The target is leucine--tRNA ligase from Bacteria, possibly a single domain of it.

Target sequence: MLVPIVPHVTEELWQLLGHQNLASDMSWPEFDPAIASEEEMTIVVQINGKLRSRMTVPVDESEEKIKADALADEKIKSMTAGMQIKKVIYVPKKLVNIVVTLSES

Starting antibody, heavy chain (HC) and light chain (LC), each numbered sequentially: VH: EVQLVESGGGVVQPGRSLRLSCAASGFTFSDYDMHWVRQAPGKGPEWVAVIEYDRGEKHSADSVKGRFTISRDNSFNTLYLQMNSLGPEDTAVYYCARYNNNYYELDDDNPRFFWGQGTLVTVSS VL: QSVLTQPPSVSGAPGQRVTISCTGSSSDSLDGLLIHWYQQLPGRAPKLLIFDNDVRPSGVPDRFSGSKSGTSASLAITGLQTEDEAYYYCQSEDEDGDGLVFGGGTKVTVL

Predicted structure:
Amino acid sequence: MLVPIVPHVTEELWQLLGHQNLASDMSWPEFDPAIASEEEMTIVVQINGKLRSRMTVPVDESEEKIKADALADEKIKSMTAGMQIKKVIYVPKKLVNIVVTLSES
Amino acid sequence: EVQLVESGGGVVQPGRSLRLSCAASGFTFSDYDMHWVRQAPGKGPEWVAVIEYDRGEKHSADSVKGRFTISRDNSFNTLYLQMNSLGPEDTAVYYCARYNNNYYELDDDNPRFFWGQGTLVTVSS
Amino acid sequence: QSVLTQPPSVSGAPGQRVTISCTGSSSDSLDGLLIHWYQQLPGRAPKLLIFDNDVRPSGVPDRFSGSKSGTSASLAITGLQTEDEAYYYCQSEDEDGDGLVFGGGTKVTVL
């Protein structure tokens, strides 16, 4: 089965379209337009290629921060405890894959 | 060359049991999660069960939980599905599938799933 | 438990563009999920067509493409050809990552 996991392209389309006036069922952001993150994406966090967690980050967030946030995720920390992290792979706008093996004993 | 060959299908009466096998070759069987997926006539595929490569953890769909058991024998590169208490709703082609646990993006030689050709199970009342 | 919904059929004339939608249930979105697409010809096992929302394996014609928003995914076939007449399925992981979910399938008919 193919299973990996990330949303993203159509969120940018939504931004371009100005949300097509769905105001009756949508919360319009009429608050201070300052740095409120209007463009966010959900990144899948995998361990050895399997979906284990998710995180929401700004679409322009740095790879370095995204990897750090993925490793700091409480579920990820719990599931990787006692394992050796071999690689942390980021696929832009889609996923972080944390490659682990059992610790050497 | 990667191959998955399912066997053990056939016609059985409701309430009976059947055991499916999937012979694997062309890859290191013990490195991969293995799945059973079934497809009833005229319907889409339905996931049945998985057995994970690293700790042997098993999960199955609610529709088969308690009746079907996935297992593997890494010494013989073989995946199994024990199917008990079969009913007409279990009539389907059963595929074994290798899940690529890759730590990288997939390519042509290592697809996310590699499917066998399937074996037909018919439960006729 | 997750459910993926597809239209039962779509049709188009040769050379036209068709799209197939894949949507989650009312309680689930596709946000945070990767969607894969399969083509199934009669009598054959499903064949991977698009993975990870929008990646096309080598050997799949470039007239096939995928996309995903937070609530739906779409497979597009441009330049429709008679050999594209088949069933198409979307698929994702279960939200917990323990299992798999398939759509019910869409038959593409070439007029």

Both the structures and the binding outcomes below are computed predictions; none of them has been measured.

## HC Asn101Gly with HC Tyr103Ile

If we introduce HC Asn101Gly and HC Tyr103Ile into the starting design, our first template, what we will see, according to the model, is tighter binding. Both edits are carried forward.

Both residues sit on CDR-H3. In the template, HC Asn101 makes slight contact with the target's Asn48 and Gly49, and HC Tyr103 only brushes Asn97. After the edits, Gly101 lightly touches all three, while Ile103 has no lasting contact. The binder sits differently, and the gains come from neighbors: HC Tyr99 now lies against Gly49 and HC Tyr104 against Val91. Perhaps the smaller side chains give these two tyrosines more room.

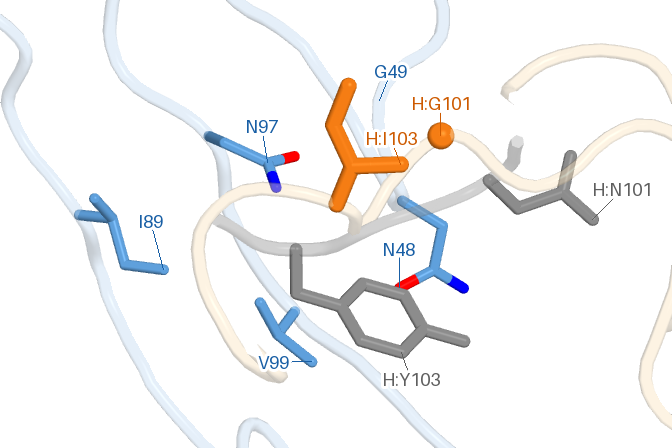
Close-up of HC Asn101Gly and HC Tyr103Ile, with the old side chains in gray, the new ones in orange and target residues including Asn48, Gly49 and Asn97 in blue. These views use one predicted model apiece and draw its polar contacts as dashes; only those that persist from model to model count as bonds in the text.

## LC Leu33His with LC Leu34Phe

The effect of LC Leu33His and LC Leu34Phe on binding is predicted to be strongly detrimental. Neither is kept.

These are neighbors on CDR-L1. In the template, LC Leu33 lightly touches the target's Val44 and Arg54, and LC Leu34 rests against Val44, one nonpolar side chain on another. With both changed, the model can't settle on how the binder sits, so there are no new contacts to read. Phe is bulkier than Leu and may not fit as well at position 34, but the two edits were not separated.

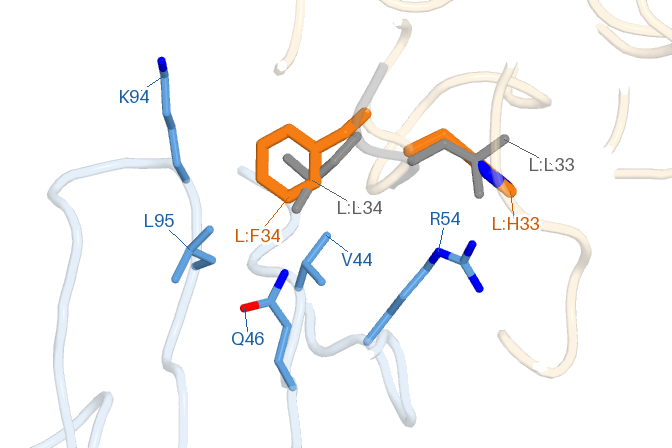
Close-up of LC Leu34Phe and LC Leu33His, with target residues including Val44, Arg54 and Lys94.

## HC Tyr99Arg, LC Gly32Asp and LC Glu95Gly

In this model, the combination of HC Tyr99Arg, LC Gly32Asp and LC Glu95Gly appears to leave the binder much worse at binding the target. The template stays as it was.

On CDR-H3, HC Tyr99 lies against the target's Gly49 and its side chain hydrogen-bonds to that residue's backbone. On the light chain, Gly32 (CDR-L1) and Glu95 (CDR-L3) each use their own backbone to hydrogen-bond to Arg54. The edited design has no dependable placement on the target, so the fate of each contact is unknown. One plausible problem is charge: Arg99 adds a positive side chain where the target is already rich in Lys and Arg.

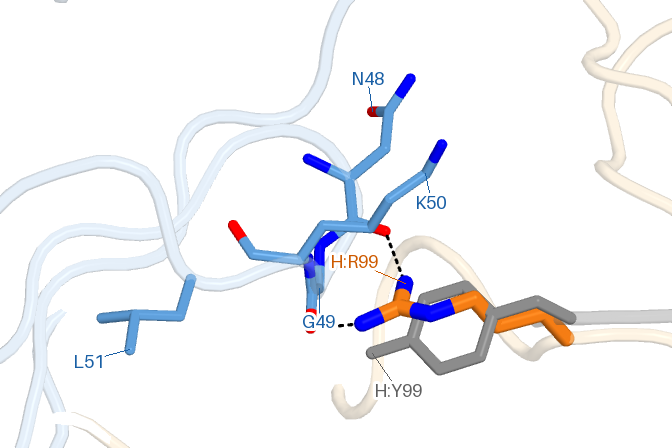
Close-up of HC Tyr99Arg, with the target's Asn48, Gly49, Lys50 and Leu51.

## LC Leu34Asp, LC Asp96Gln and LC Asp98Tyr

If we introduce LC Leu34Asp, LC Asp96Gln and LC Asp98Tyr, what we will see is a predicted large loss of binding. None of the three goes forward.

LC Leu34 on CDR-L1 rests against the target's Val44. The other two are on CDR-L3, where LC Asp96 lightly touches Leu51 and Lys75, and LC Asp98 lightly touches Arg52. No reliable arrangement emerges for the edited design. A likely contributor is Asp34, which sets a charged group where a nonpolar one met Val44. The edits at 96 and 98 also remove negative charge near Lys75 and Arg52, and the design can't tell us how much each change matters.

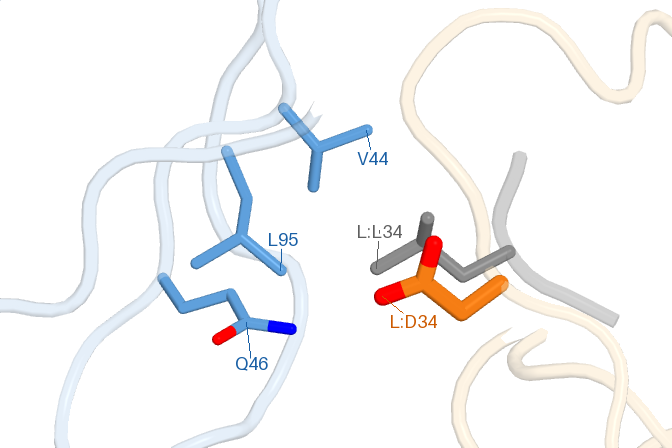
Close-up of LC Leu34Asp laid onto the earlier design's pose, with the target's Val44, Gln46 and Leu95.

## HC His35Phe with LC Asp54Asn

The effect of HC His35Phe and LC Asp54Asn on binding is predicted to be detrimental. The template is unchanged.

HC His35, on CDR-H1, has no lasting contact with the target, and Phe35 gains only a light touch on Lys50. LC Asp54, on CDR-L2, forms a salt bridge with the target's Lys94. Asn54 still hydrogen-bonds to Lys94, and LC Leu34 now leans on that lysine too. Even so, the neutral Asn probably holds a positive Lys less well than Asp does. That fits the result, though HC Phe35 may share the blame.

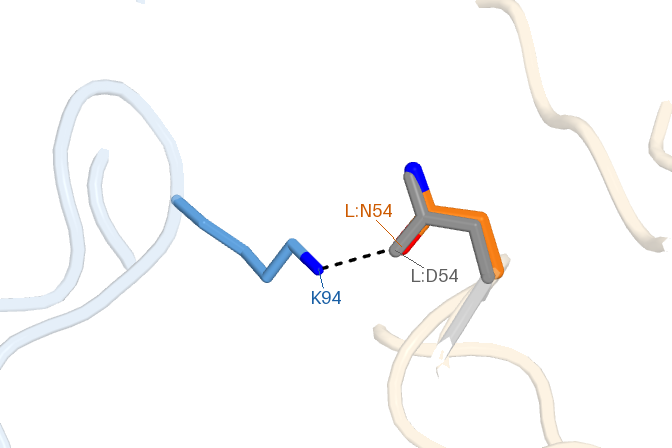
Close-up of LC Asp54Asn, with the target's Lys94.

## HC Asn102Ser, HC Glu105Gln and LC Leu34Trp

In this model, HC Asn102Ser, HC Glu105Gln and LC Leu34Trp together appear to leave the binder much worse at binding the target. All three are dropped.

On CDR-H3, HC Asn102 lies against the target's Asn48 and Val99 and hydrogen-bonds to Asn97, while HC Glu105 lies along Lys87 and Ile89. LC Leu34 again covers Val44. The model finds no trustworthy position for the edited binder. Trp is much larger than Leu, so crowding at LC 34 is a reasonable suspicion, but any of the three could be responsible.

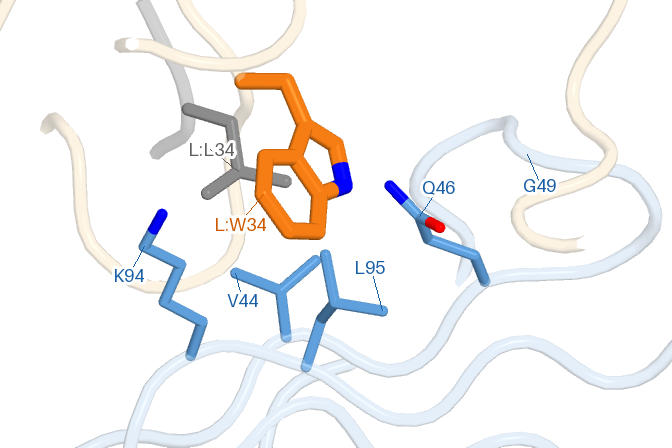
Close-up of LC Leu34Trp laid onto the earlier design's pose, with target residues including Val44, Lys94 and Leu95.

## HC Gly101Asn with HC Asn102Phe

If we introduce HC Gly101Asn, which restores the starting residue, and HC Asn102Phe, what we will see is much looser binding, as the model has it. Neither edit is carried forward.

Asn101 does gain something: its side chain hydrogen-bonds to the backbone of the target's Asn48. Phe102, however, has no lasting contact, so the template's hydrogen bond to Asn97 and its packing against Asn48 and Val99 disappear. The binder also shifts, costing HC Tyr53 its hydrogen bond to Asn48 and HC Tyr104 its contact with Val91. Phe has no polar side-chain group to replace what Asn102 offered Asn97, which may explain part of the loss.

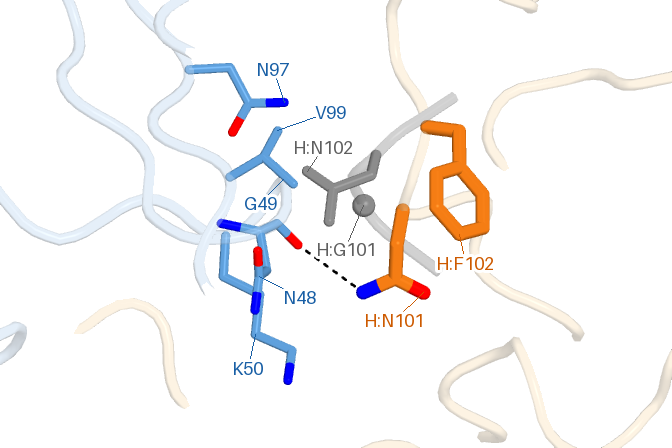
Close-up of HC Gly101Asn and HC Asn102Phe, with target residues including Asn48, Asn97 and Val99.

## HC Tyr99Leu, HC Arg112Ile and LC Leu33Arg

The effect of HC Tyr99Leu, HC Arg112Ile and LC Leu33Arg on binding is predicted to be detrimental. The template stands.

On CDR-H3, Leu99 loses both the packing on the target's Gly49 and the hydrogen bond to its backbone, and Ile112 loses the slight touch that Arg112 had on the same residue. On CDR-L1, Arg33 ends up close to the target's Arg54, where two positive charges should repel. The binder moves, and HC Tyr53 and HC Tyr104 lose their contacts with Asn48 and Val91. The separate costs can't be untangled.

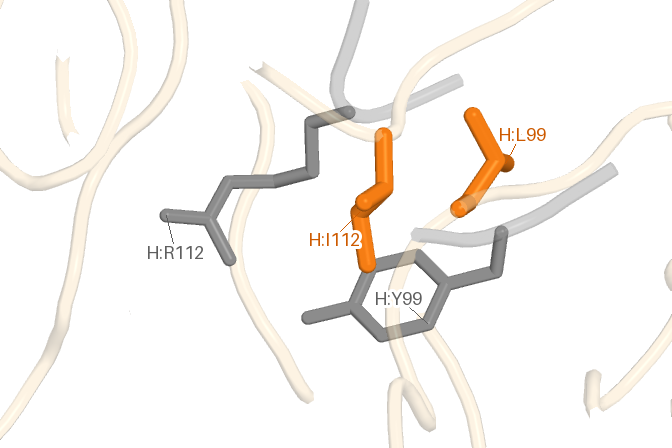
Close-up of HC Tyr99Leu and HC Arg112Ile, with the old binder laid onto the new pose and no target residue near enough to be drawn.

## HC Asn102Phe, HC Glu105Ile and LC Leu34Ile

In this model, HC Asn102Phe, HC Glu105Ile and LC Leu34Ile appear to leave the binder much worse at binding the target. None is adopted.

The contacts at stake are familiar: HC Asn102 with the target's Asn48, Asn97 and Val99, HC Glu105 with Lys87 and Ile89, and LC Leu34 with Val44. The binder's placement is again too uncertain to show what replaces them. Ile105 gives up a negative charge beside Lys87, a plausible cost. LC Leu34Ile looks mild, as both residues are nonpolar and similar in size, but this combination can't show whether it is harmless.

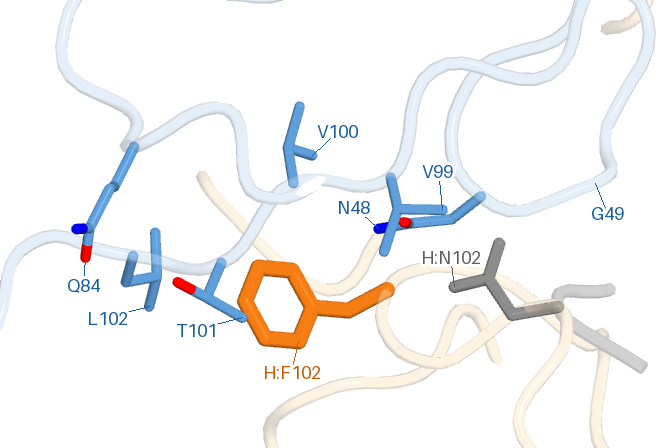
Close-up of HC Asn102Phe laid onto the earlier design's pose, with target residues including Asn48, Val99 and Leu102.

## HC Gly101Phe with LC Asp98Leu

If we introduce HC Gly101Phe and LC Asp98Leu, what we will see is looser binding, by the model's estimate. The template keeps Gly101 and Asp98.

On CDR-H3, Phe101 rests against the target's Asn48, a firmer contact than Gly101 makes. On CDR-L3, Leu98 touches Arg52 as lightly as Asp98 did. The binder as a whole shifts. Nothing in these contacts accounts for the weaker prediction, and one better contact evidently does not guarantee a better design.

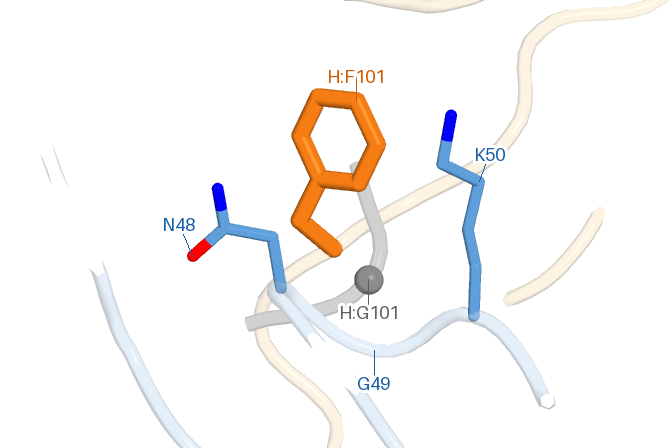
Close-up of HC Gly101Phe, with the target's Asn48, Gly49 and Lys50.

## HC Asp54Phe, LC Asp31Ala and LC Glu93Asp

The effect of HC Asp54Phe, LC Asp31Ala and LC Glu93Asp on binding is predicted to be favorable. All three join the template.

On CDR-H2, HC Asp54 only grazes the target's Leu102, whereas Phe54 lies against Met83, Val100, Thr101 and Leu102. A large aromatic side chain plausibly suits this mostly nonpolar patch better than a charged one.

The light chain pays for its changes. On CDR-L1, Ala31 loses the hydrogen bond to Thr42 but still rests on it, and its backbone now bonds to Arg54, as that of LC Gly32 no longer does. On CDR-L3, Asp93 loses the hydrogen bond Glu93 made to the backbone of Leu51. The binder shifts: HC Tyr53 and HC Tyr104 lose contacts with Asn48 and Val91, while HC Glu52, HC Ile103 and LC Leu33 settle against Lys50, Ile89 and Arg54. The credit belongs to the set.

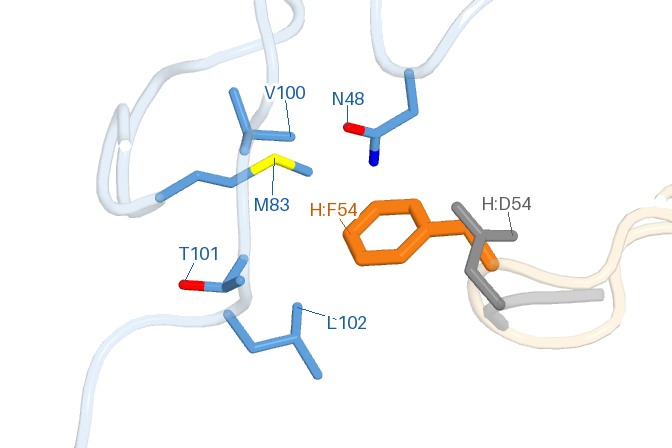
Close-up of HC Asp54Phe, with the old binder laid onto the new pose and target residues including Met83, Val100 and Leu102.

## LC Leu30Ile with LC Val55Ile

In this model, LC Leu30Ile and LC Val55Ile appear to leave the binder better at binding the target. Both are carried forward.

These are small swaps between nonpolar residues. On CDR-L1, position 30 lightly touches the target's Arg54 before and after; on CDR-L2, position 55 does the same with Lys94. The one visible gain is elsewhere, where LC Asp93 now rests more firmly on Leu51. The contacts do not really explain the improvement.

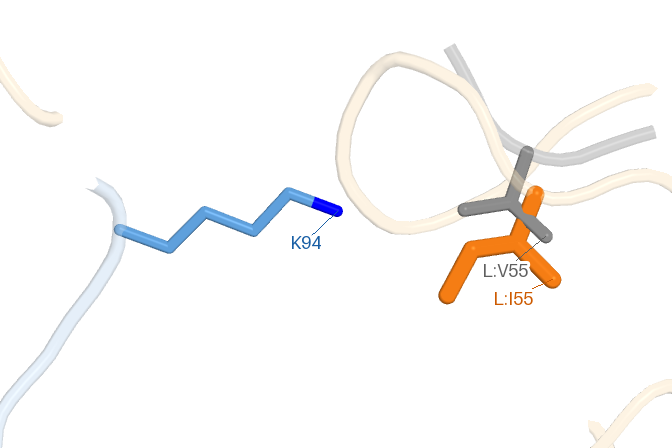
Close-up of LC Val55Ile, with the target's Lys94.

## HC Arg55Leu, HC Tyr104Pro and LC Ile30Leu

If we introduce HC Arg55Leu, HC Tyr104Pro and LC Ile30Leu, the last a return to the earlier residue, what we will see is looser binding in the model's view. The template is kept.

On CDR-H2, Leu55 still lies against the target's Leu102, as Arg55 did. On CDR-H3, Pro104 keeps Ile89 but loses Lys87, perhaps because it is smaller than Tyr. On CDR-L1, Leu30 loses its light touch on Arg54. HC Tyr53 and HC Phe54 gain contact with Asn48, but HC Tyr99 loses its hydrogen bond to the backbone of Gly49, the backbone of LC Ser29 loses one to Arg54, and LC Asp93 comes away from Leu51.

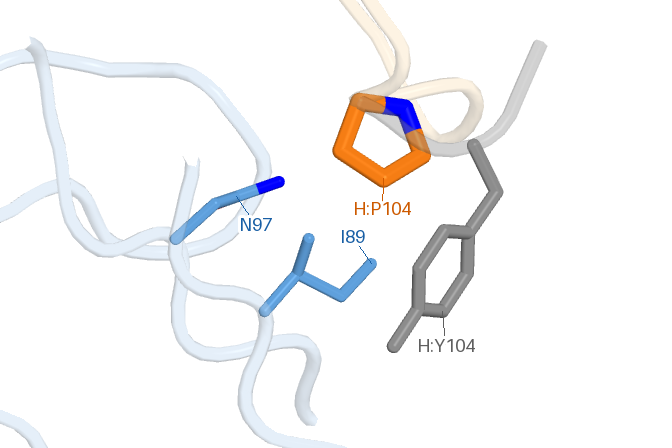
Close-up of HC Tyr104Pro, with the old binder laid onto the new pose and the target's Ile89 and Asn97.

## HC Val50Ile, HC Tyr99Gly and LC Asp54Ala

The effect of HC Val50Ile, HC Tyr99Gly and LC Asp54Ala on binding is predicted to be strongly detrimental. None is carried forward.

HC Val50, on CDR-H2, only brushes the target's Lys50. The other two do more: HC Tyr99 lies against Gly49 and Lys50 and hydrogen-bonds to the backbone of Gly49, and LC Asp54 has its salt bridge with Lys94. Gly and Ala lack the side-chain groups that make these contacts, which probably matters here. The model gives no dependable position for the edited binder, so the shares stay unknown.

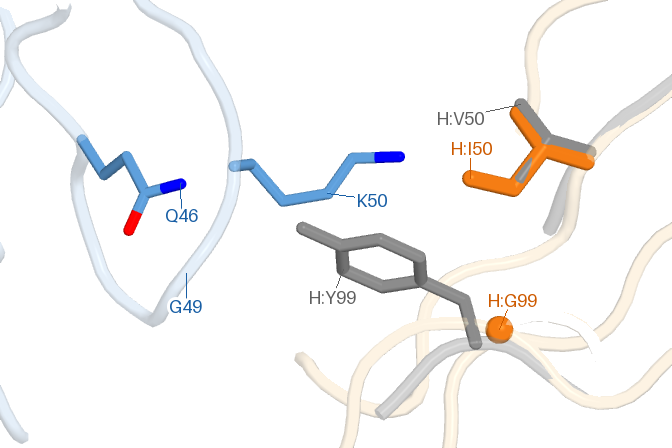
Close-up of HC Tyr99Gly and HC Val50Ile laid onto the earlier design's pose, with the target's Gln46, Gly49 and Lys50.

## The design that stands

The overall best is the template formed by adding LC Leu30Ile and LC Val55Ile. It is predicted to bind far better than the starting antibody.

Final design, HC and LC: VH: EVQLVESGGGVVQPGRSLRLSCAASGFTFSDYDMHWVRQAPGKGPEWVAVIEYFRGEKHSADSVKGRFTISRDNSFNTLYLQMNSLGPEDTAVYYCARYNGNIYELDDDNPRFFWGQGTLVTVSS VL: QSVLTQPPSVSGAPGQRVTISCTGSSSDSIAGLLIHWYQQLPGRAPKLLIFDNDIRPSGVPDRFSGSKSGTSASLAITGLQTEDEAYYYCQSDDEDGDGLVFGGGTKVTVL

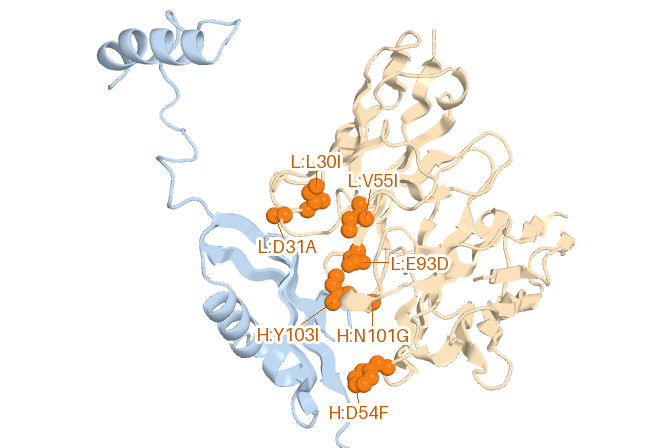
The whole final complex, with the target in pale blue, the binder in pale orange and the side chains that differ from the start as orange spheres.

## What this target wants from a binder

The predictions favor acidic side chains facing the target's many Lys and Arg residues. HC Asp33 and HC Glu52 meet Lys50 and Arg52, LC Asp98 meets Arg52, and LC Asp54 meets Lys94. Asn and Ala at LC 54, and Tyr and Leu at LC 98, appear only in designs that lose ground, always with other edits. HC Asp33 and HC Glu52 were never varied.

On CDR-H3, they favor Tyr at 99, where Arg, Leu and Gly all come with weaker predictions, and Tyr at 104 over Pro. Small Gly at 101 and nonpolar Ile at 103, which ends up against Ile89 and Val91, arrived together in a favorable pair. Asn at 102 looks worth keeping: Ser and Phe both sit in much weaker designs, although it is not among the main contacts of the final design.

On CDR-H2, a large aromatic at 54 suits the patch around Met83, Val100 and Leu102. On CDR-L1, Leu at 34 is the safest choice, since Phe, Asp, Trp and Ile all accompany large predicted losses, though never alone.

What to avoid is added positive charge near Lys50 or Arg54, and the loss of acidic groups that face Lys or Arg. Since every design here changed at least two residues, single edits at LC 34, HC 99 and HC 102 would be the most informative next test.